The target was a bacterial ABC transporter.

Target sequence: MTNESHEYQVVLEFHGDDAENFDRVIALEMKLEVELLSGEVDGHDVGGGIVNIFIDTRDPKRCFEEAMQIINDMEPKPVEAGYRDFEDEDYIRLLPANDLTPFELK

Starting nanobody, numbered sequentially along the chain: QVQLVESGGGLVQAGGSLRLSCAASGSDISGEIMGWYRQAPGKQRELVAAISYSGRAAYADSVKGRFTLSRDNAKNTVYLQMNSLKPEDTAVYYCNVLEYWDYWGQGTQVTVSS

Folding the sequences together gives this model.
């Protein structure tokens, strides 16, 4: 066992442009809160038809992979995802994997 | 097949408390993630609390700080302690395995009057 501080933030971005989709994203957030081992859900924000779920972690790539497995059989899917070191302002893209542009928090 | 029976609902004044029970039979739920849902007339059923097999719990914002979900695996039962009840909490409450929508029990009615 280690004393671990979370050094990174993972962001999962969803469309939340109707009430049904928003409610589904909140259920995804709660499932992540109870199942995720490689990180800790910090909460969500809402704006511009977007819901972001924020996850604090020591290992953002492992955390993202675990999160995606946890929600694999649920809808909706994240449309974008990224992570940053808390000491950095810029995000690195995780989803879509083939997109080389930086992730920007919306 | 698992059978889930909700109980403990009733009529209570605002500010009051109720404890809901979800007793399972026909299968052991100790390894399952369990959720409590509620449905008010004319609204969609919504997840209000979930608890993992290890006892980690999560809550919808509307009930955080007021509701506490717990489990007693020896009794194959989960409980929802509801404090500081508001009229907005009026609904039929259901328990289920998280994201398992093929079966729903009768639920238990909670009515909060002002």
């Amino acid at each position: 066992m280690t004393n671990e501080s979370h050094e990174y933030q993972v962001v999962l971005e969803f469309h939340g442009d109707d009430a049904e989709n928003f409610d589904r994203v909140i259920a995804l957030e709660m499932k992540l809160e109870v199942e995720l081992l490689s990180g800790e859900v910090d909460g969500h924000d809402v704006g511009g038809g977007i819901v972001n779920i924020f996850i604090d972690t020591r290992d953002p790539k492992r955390c993202f992979e675990e999160a995606m497995q946890i929600i694999n059989d649920m809808e909706p899917k994240p449309v974008e995802a990224g992570y940053r070191d808390f000491e950095d302002e810029d995000y690195i893209r995780l989803l879509p994997a083939n997109d080389l542009t930086p992730f920007e928090l919306k | 097949q698992v059978q889930l029976v909700e109980s403990g609902g009733g009529l209570v004044q605002a500010g009051g408390s109720l404890r809901l029970s979800c007793a399972a039979s026909g299968s052991d739920i100790s390894g399952e993630i369990m959720g409590w849902y509620r449905q008010a007339p004319g609204k969609q059923r919504e997840l209000v609390a979930a608890i993992s097999y290890s006892g980690r719990a999560a809550y919808a914002d509307s009930v955080k700080g007021r509701f506490t979900l717990s489990r007693d695996n020896a009794k194959n039962t989960v409980y929802l302690q509801m404090n500081s009840l508001k009229p907005e909490d009026t609904a039929v409450y259901y328990c289920n395995v998280l994201e398992y929508w093929d079966y729903w029990g009768q639920g238990t009615q909670v009515t909060v009057s002002s």

All structures and binding outcomes below were computed, and none was tested by experiment.

## Candidate 1

The first candidate carried serine in place of Tyr53, in CDR2 of a starting nanobody that could not be placed reliably on the target. It was predicted to bind more tightly and became the baseline. Ser53 made no consistent contact, so the gain may have come from removing an obstructive ring.

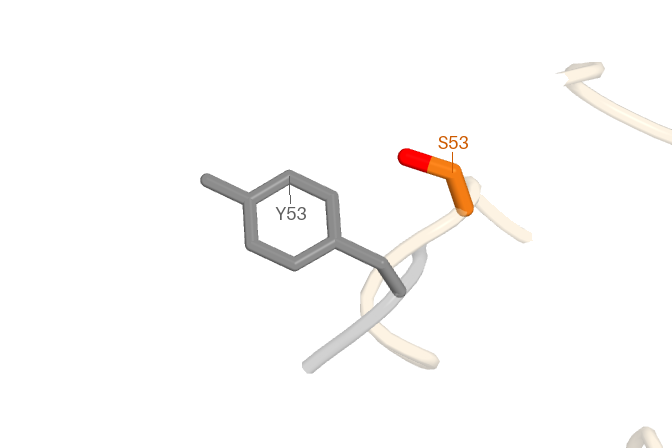
Serine in place of Tyr53, with the old side chain gray and the new one orange; target residues, blue in close-ups, are too distant to appear. Here and below, any dashes link polar atoms that lie close in one sampled model; the description keeps to bonds found in a majority of the models.

## Candidate 2

Valine was put in place of Ile33 (CDR1), which rested against target Lys31 and Glu35, and asparagine in place of Glu99 (CDR3), which met target Met74. The pair was predicted to be roughly neutral for binding, and the baseline stood. Both new residues kept those partners, plausibly explaining the similar result, although binder Ala58 lost contact with target Met30.

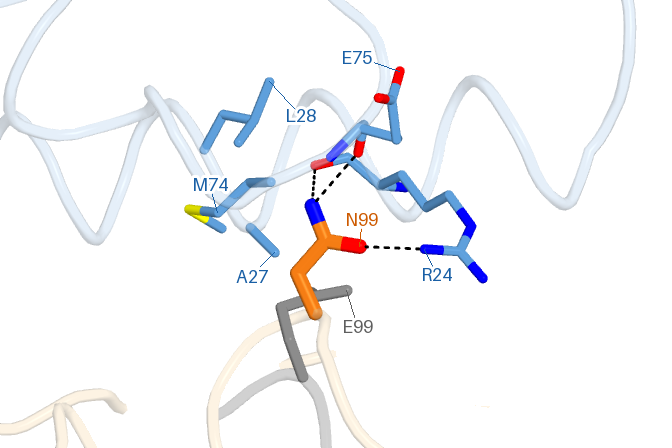
Asparagine in place of Glu99, with target Arg24, Ala27, Leu28, Met74 and Glu75.

## Candidate 3

CDR2 received tyrosine in place of Ala58, which lay against target Met30 and Glu33, and tryptophan in place of Tyr59, which grazed Met30. Following these replacements, the modelled complex was far less stable. No dependable binding geometry emerged, perhaps because the larger rings could not fit against the target helix.

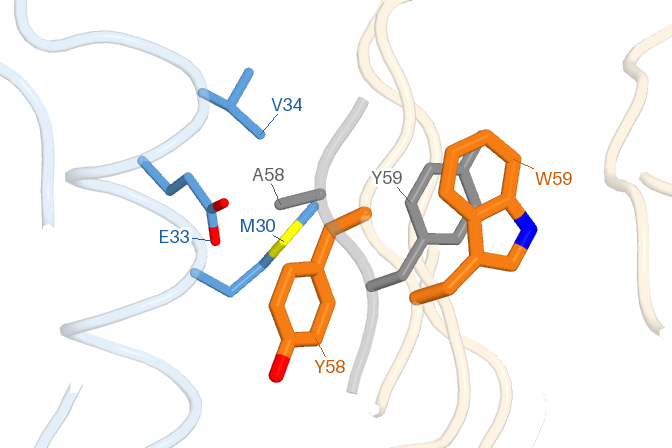
Tyrosine in place of Ala58 and tryptophan in place of Tyr59, with target Met30, Glu33 and Val34.

## Candidate 4

This candidate had methionine in place of Ile33, glycine in place of Ala57 (CDR2), phenylalanine in place of Leu98 (CDR3) and glutamine in place of Glu99. On the target, the isoleucine had touched Lys31 and Glu35, the alanine Val34 (faintly), the leucine Lys31 and the glutamate Met74. Predicted binding was looser than the baseline's.

Met33 met target Lys31 and Val34, Phe98 met target Ala27 and Met74, and binder Trp101 hydrogen-bonded to target Glu20. However, binder Ser52 left target Val34, and binder Arg56 lost its hydrogen bond to the target's Glu33 backbone. These CDR2 losses may have outweighed the gains.

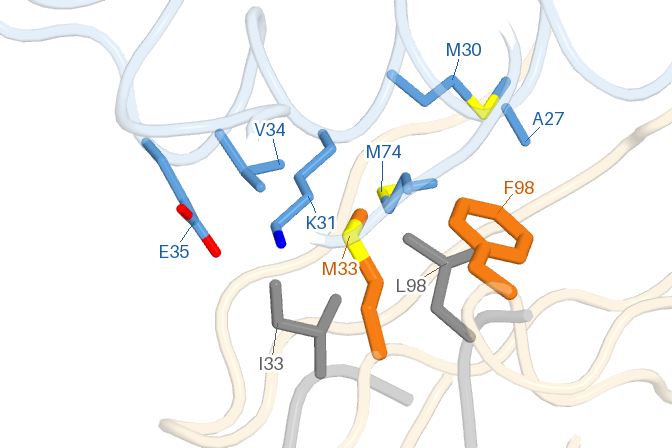
Methionine in place of Ile33 and phenylalanine in place of Leu98, with target residues including Ala27, Lys31, Val34 and Met74.

## Candidate 5

Asparagine was introduced in place of Ser52 (CDR2), which contacted target Val34, and phenylalanine in place of Trp101 (CDR3), which had no regular partner. The change was computed to be strongly stabilizing, and both replacements entered the baseline.

Asn52 still lay against Val34, and its amide added hydrogen bonds to that residue's backbone and to target Glu35. The smaller ring of Phe101 settled against target Asp23 and Arg24, while binder Ile33 also reached Val34. Better anchoring at both ends of the helix probably helped, but the two contributions could not be separated.

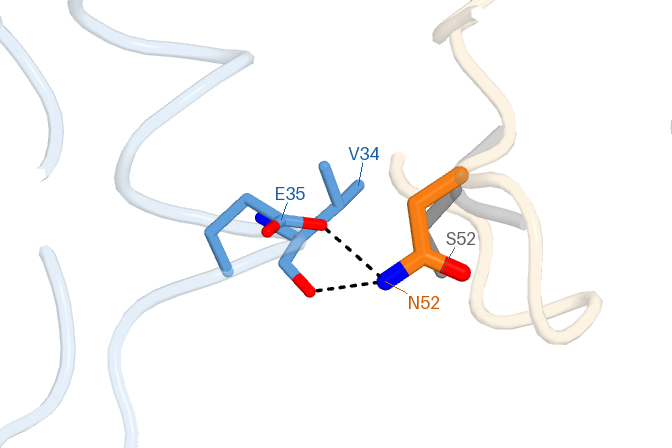
Asparagine in place of Ser52, with target Val34 and Glu35.

## Candidate 6

The only replacement was valine in place of Ile33, which now contacted target Lys31, Val34 and Glu35. Following it, the predicted complex was less stable. Val33, one carbon smaller, merely brushed Val34 and Glu35, suggesting that reach mattered in this baseline. Binder Ala58 also lost target Met30, and binder Glu99 approached the like-charged target Asp73.

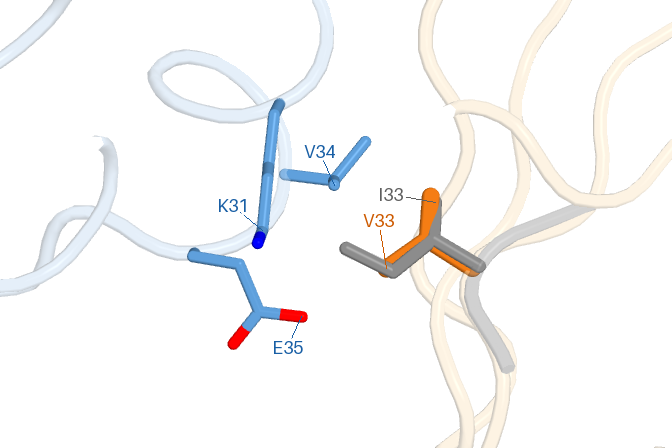
Valine in place of Ile33, with target Lys31, Val34 and Glu35.

## Candidate 7

Glycine was tried in place of Arg56 (CDR2), which hydrogen-bonded to the target backbone at Glu33 and Leu36 and leaned on Val34. The candidate was expected to bind more loosely than the baseline. Gly56 only skimmed Val34, and the salt bridge between binder Glu99 and target Lys31 disappeared, as did some packing by binder Ile33 and Phe101. The arginine thus appeared to steady the wider interface.

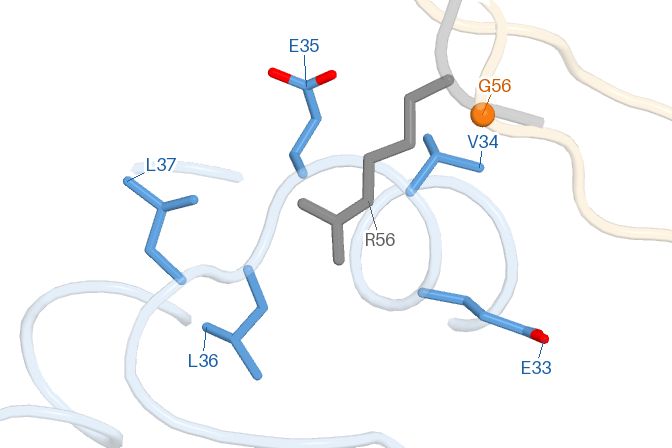
Glycine in place of Arg56, with target residues Glu33 through Leu37.

## Candidate 8

This candidate combined isoleucine in place of Ala50 (CDR2), tryptophan in place of Glu99, and glutamate in place of both Leu98 and Phe101. Ala50 had contacted target Met30, Leu98 target Ala27 and Lys31, and Phe101 target Asp23 and Arg24, while Glu99 formed the Lys31 salt bridge. The set was predicted to be destabilizing.

Ile50 spread across target Met30, Lys31 and Val34, and Trp99 across Ala27, Lys31 and Met74, but neither new glutamate found a lasting partner. The added packing apparently did not repay the lost CDR3 interactions.

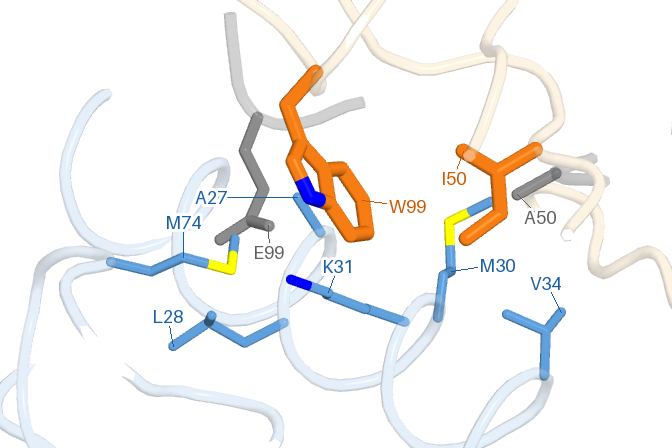
Tryptophan in place of Glu99 and isoleucine in place of Ala50, with target residues including Ala27, Met30, Lys31, Val34 and Met74.

## Candidate 9

The replacements were asparagine in place of Ile33, lysine in place of Asn52, phenylalanine in place of Tyr59 and leucine in place of Phe101. Ile33 and Asn52 had shared target Val34 and Glu35, Tyr59 had grazed target Met30, and Phe101 had covered target Asp23 and Arg24. Afterwards, the computed complex was far less stable and had no well-defined arrangement. Disrupted packing and hydrogen bonding around Val34 was one possible cause.

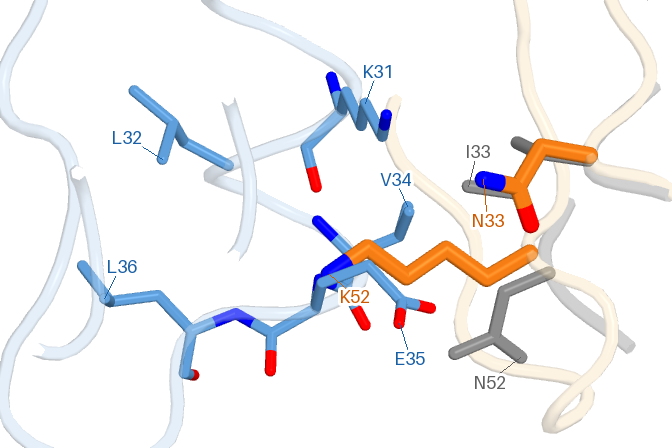
Lysine in place of Asn52 and asparagine in place of Ile33, overlaid on the baseline pose, with target residues including Lys31, Val34 and Glu35.

## Candidate 10

Tyrosine was put in place of Ala50, Ala57 and Phe101, and aspartate in place of Leu98. The alanines had touched target Met30 and, lightly, Val34, and the CDR3 pair had covered target Asp23, Arg24, Ala27 and Lys31. Modelled binding was far looser than the baseline's. The nanobody could not be positioned with confidence, possibly because of crowding by the rings or the charge at a hydrophobic contact.

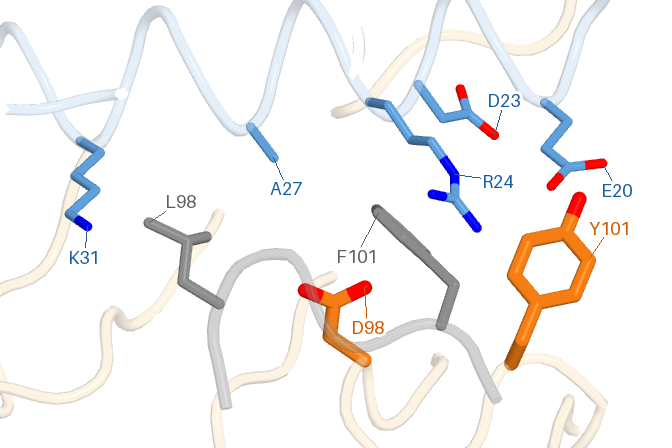
Tyrosine in place of Phe101 and aspartate in place of Leu98, with target Glu20, Asp23, Arg24, Ala27 and Lys31.

## Candidate 11

This candidate carried valine in place of Asn52, lysine in place of Tyr59, and tyrosine in place of both Ala58 and Phe101. Asn52 had hydrogen-bonded to target Val34 and Glu35, and the others had bordered target Asp23, Arg24, Met30 and Glu33. The predicted effect was severely destabilizing, with no reliable docking. Valine cannot supply side-chain hydrogen bonds, and tyrosine at position 58 may again have been too large, but neither was tested alone.

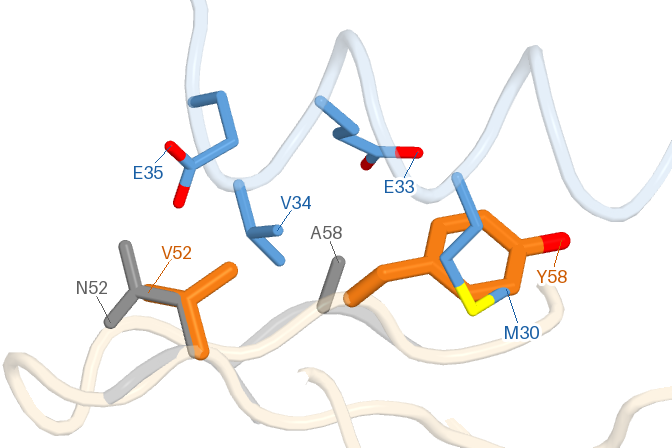
Tyrosine in place of Ala58 and valine in place of Asn52, overlaid on the baseline pose, with target Met30, Glu33, Val34 and Glu35.

## Candidate 12

Tyrosine was introduced in place of Ile33, which sat against target Lys31, Val34 and Glu35, and isoleucine in place of Ala57, which just reached Val34. Following these replacements, the modelled complex was much less stable. Its geometry was uncertain, although both side chains had grown and could have crowded the helix near Val34.

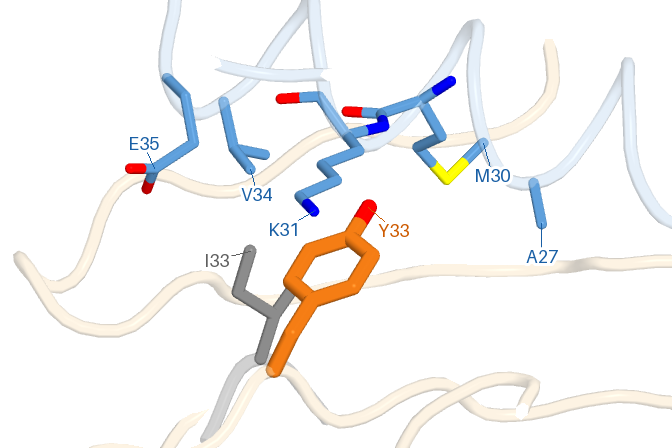
Tyrosine in place of Ile33, overlaid on the baseline pose, with target Ala27, Met30, Lys31, Val34 and Glu35.

## Candidate 13

The nanobody received tyrosine in place of Arg56, serine in place of Ala57, lysine in place of Ala58 and alanine in place of Leu98. The CDR2 residues had engaged target Met30, Glu33, Val34 and Leu36, and the leucine target Ala27 and Lys31. Binding was predicted to be far looser than the baseline's, and no credible placement was found. Losing the arginine's hydrogen bonds and the leucine's bulk may both have contributed.

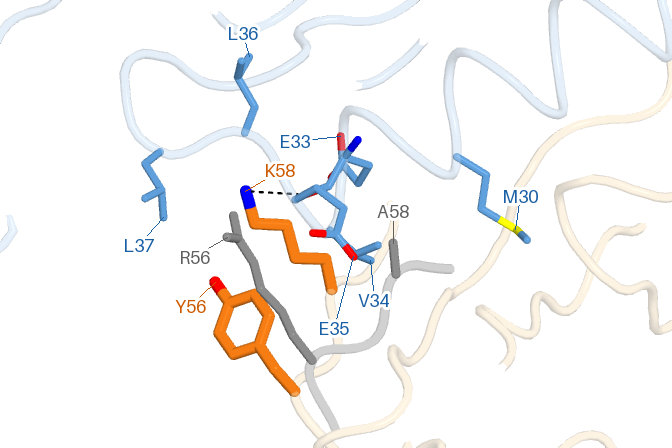
Tyrosine in place of Arg56 and lysine in place of Ala58, with target Met30 and Glu33 through Leu37.

## Candidate 14

Aspartate alone was tried in place of Ile33, the hydrophobic neighbor of target Lys31, Val34 and Glu35. It was computed to be strongly destabilizing. Asp33 lost that packing and brought a negative charge close to Glu35, which also lost its hydrogen bond to binder Asn52. Repulsion probably compounded the loss of nonpolar surface.

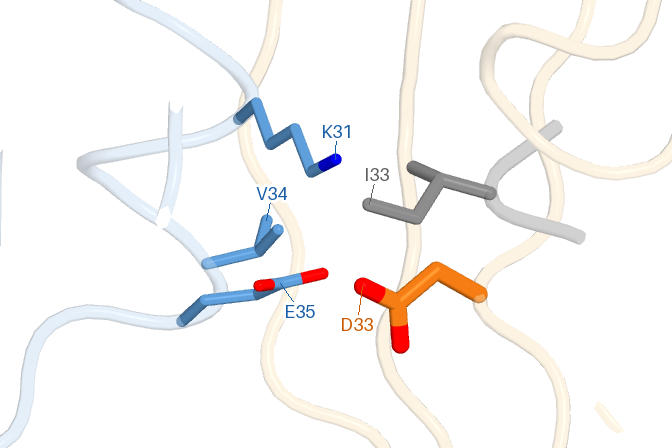
Aspartate in place of Ile33, with target Lys31, Val34 and Glu35.

## Candidate 15

This candidate had tyrosine in place of Leu98, which rested on target Ala27 and Lys31. Following the replacement, the predicted complex was far less stable. Tyr98 kept Lys31 and hydrogen-bonded to target Glu75, but gave up Ala27. A compact aliphatic fit against the helix seemed to be worth more than the new polar contact.

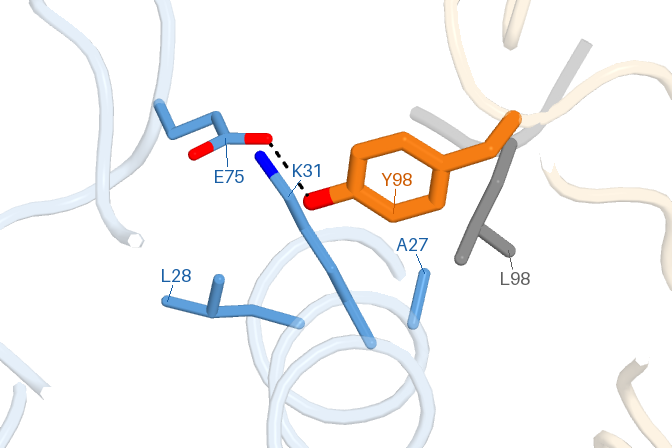
Tyrosine in place of Leu98, with target Ala27, Leu28, Lys31 and Glu75.

## Candidate 16

With candidate 5 still the baseline, CDR1 received aspartate in place of Glu32, valine in place of Ile33 and isoleucine in place of Met34, and CDR3 isoleucine in place of Leu98. Only Ile33 (on target Lys31, Val34 and Glu35) and Leu98 (on target Ala27 and Lys31) had made consistent contacts. The candidate was predicted to bind more tightly and became the baseline.

Val33 and Ile98 kept those partners, while Asp32 and Ile34 had none. Packing was gained between binder Leu47 and target Ile26, binder Glu99 and target Lys31, and binder Phe101 and target Ala27, although binder Asn52 lost its hydrogen bond to Glu35. Because valine alone had been unfavorable, the accompanying replacements may have reseated the loops to suit it.

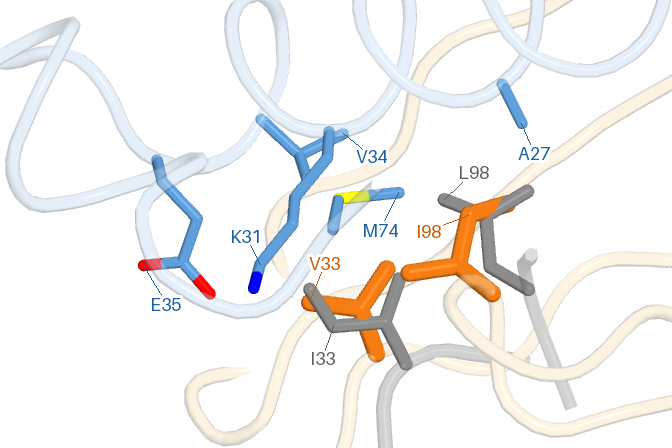
Valine in place of Ile33 and isoleucine in place of Leu98, with target Ala27, Lys31, Val34, Glu35 and Met74.

## Candidate 17

The replacements were methionine in place of Asn52, serine in place of Ala58, aspartate in place of Glu99 and glutamine in place of Asp102 (CDR3). On the target, the old residues had respectively engaged Val34 and Glu35, Met30 and Glu33, Lys31 and Met74, and, marginally, Arg24. The set was predicted to be highly destabilizing and left the binding mode unresolved. Methionine lacks asparagine's hydrogen-bonding amide, and the shorter aspartate may have reached Lys31 poorly.

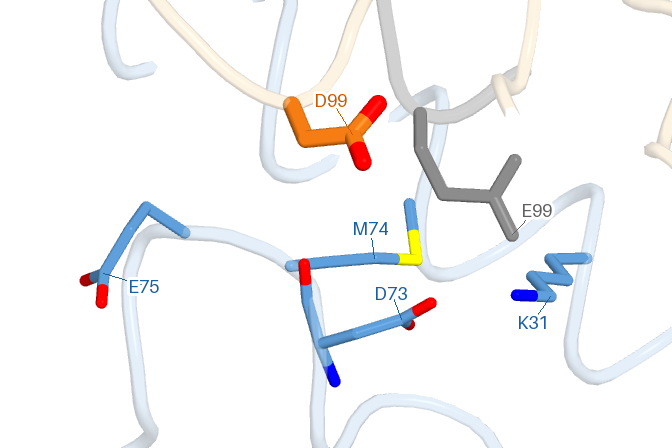
Aspartate in place of Glu99, with target Lys31, Asp73, Met74 and Glu75.

## Candidate 18

Glycine was put in place of Arg56, which held the target backbone at Glu33 and Leu36, and leucine in place of Phe101, which covered target Asp23, Arg24 and Ala27. Following both replacements, the modelled complex was far less stable. Gly56 scarcely reached target Val34, and Leu101 retained only Arg24, suggesting that both ends of the interface had loosened together.

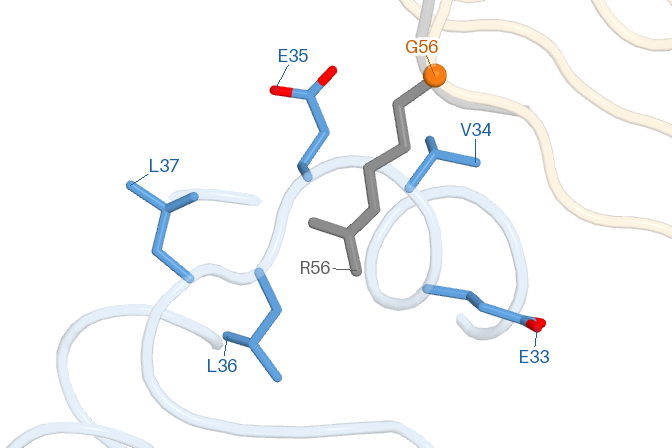
Glycine in place of Arg56, with target residues Glu33 through Leu37.

## Resulting design and target preferences

Candidate 16 was the best design overall, with a confidently modelled interface and far better predicted binding than the starting nanobody. It carried Ser53 from candidate 1, Asn52 and Phe101 from candidate 5, and its own Asp32, Val33, Ile34 and Ile98.

Final sequence: QVQLVESGGGLVQAGGSLRLSCAASGSDISGDVIGWYRQAPGKQRELVAAINSSGRAAYADSVKGRFTLSRDNAKNTVYLQMNSLKPEDTAVYYCNVIEYFDYWGQGTQVTVSS

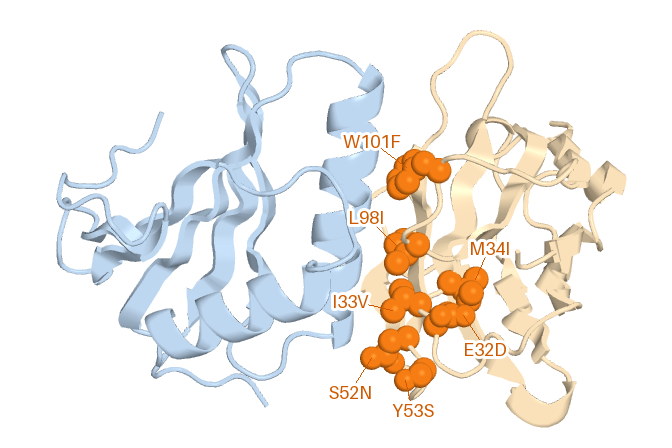
The whole final complex, with the target pale blue, the binder pale orange and the side chains that differ from the start as orange spheres.

The predictions favored a binder that laid compact nonpolar side chains along the target's helical stretch from Asp23 to Glu35. Framework Leu47, Ala50 and Ala58 of the binder surrounded target Met30. Leucine or isoleucine at binder position 98 spanned target Ala27 and Lys31, and isoleucine at binder position 33, or valine in the final context, covered target Lys31, Val34 and Glu35. Binder Phe101 held the Asp23 end. Polar anchoring came from binder Asn52 and Arg56, which hydrogen-bonded to the target backbone where the helix ended, and from binder Glu99, which paired with target Lys31.

On the binder, the predictions most directly disfavored aspartate at 33, tyrosine at 53 or 98, and removal of the Arg56 side chain. Bulky residues at 33, 50, 57 or 58, acids at 98 or 101, and loss of Asn52 also appeared best avoided, although that evidence came only from combined replacements.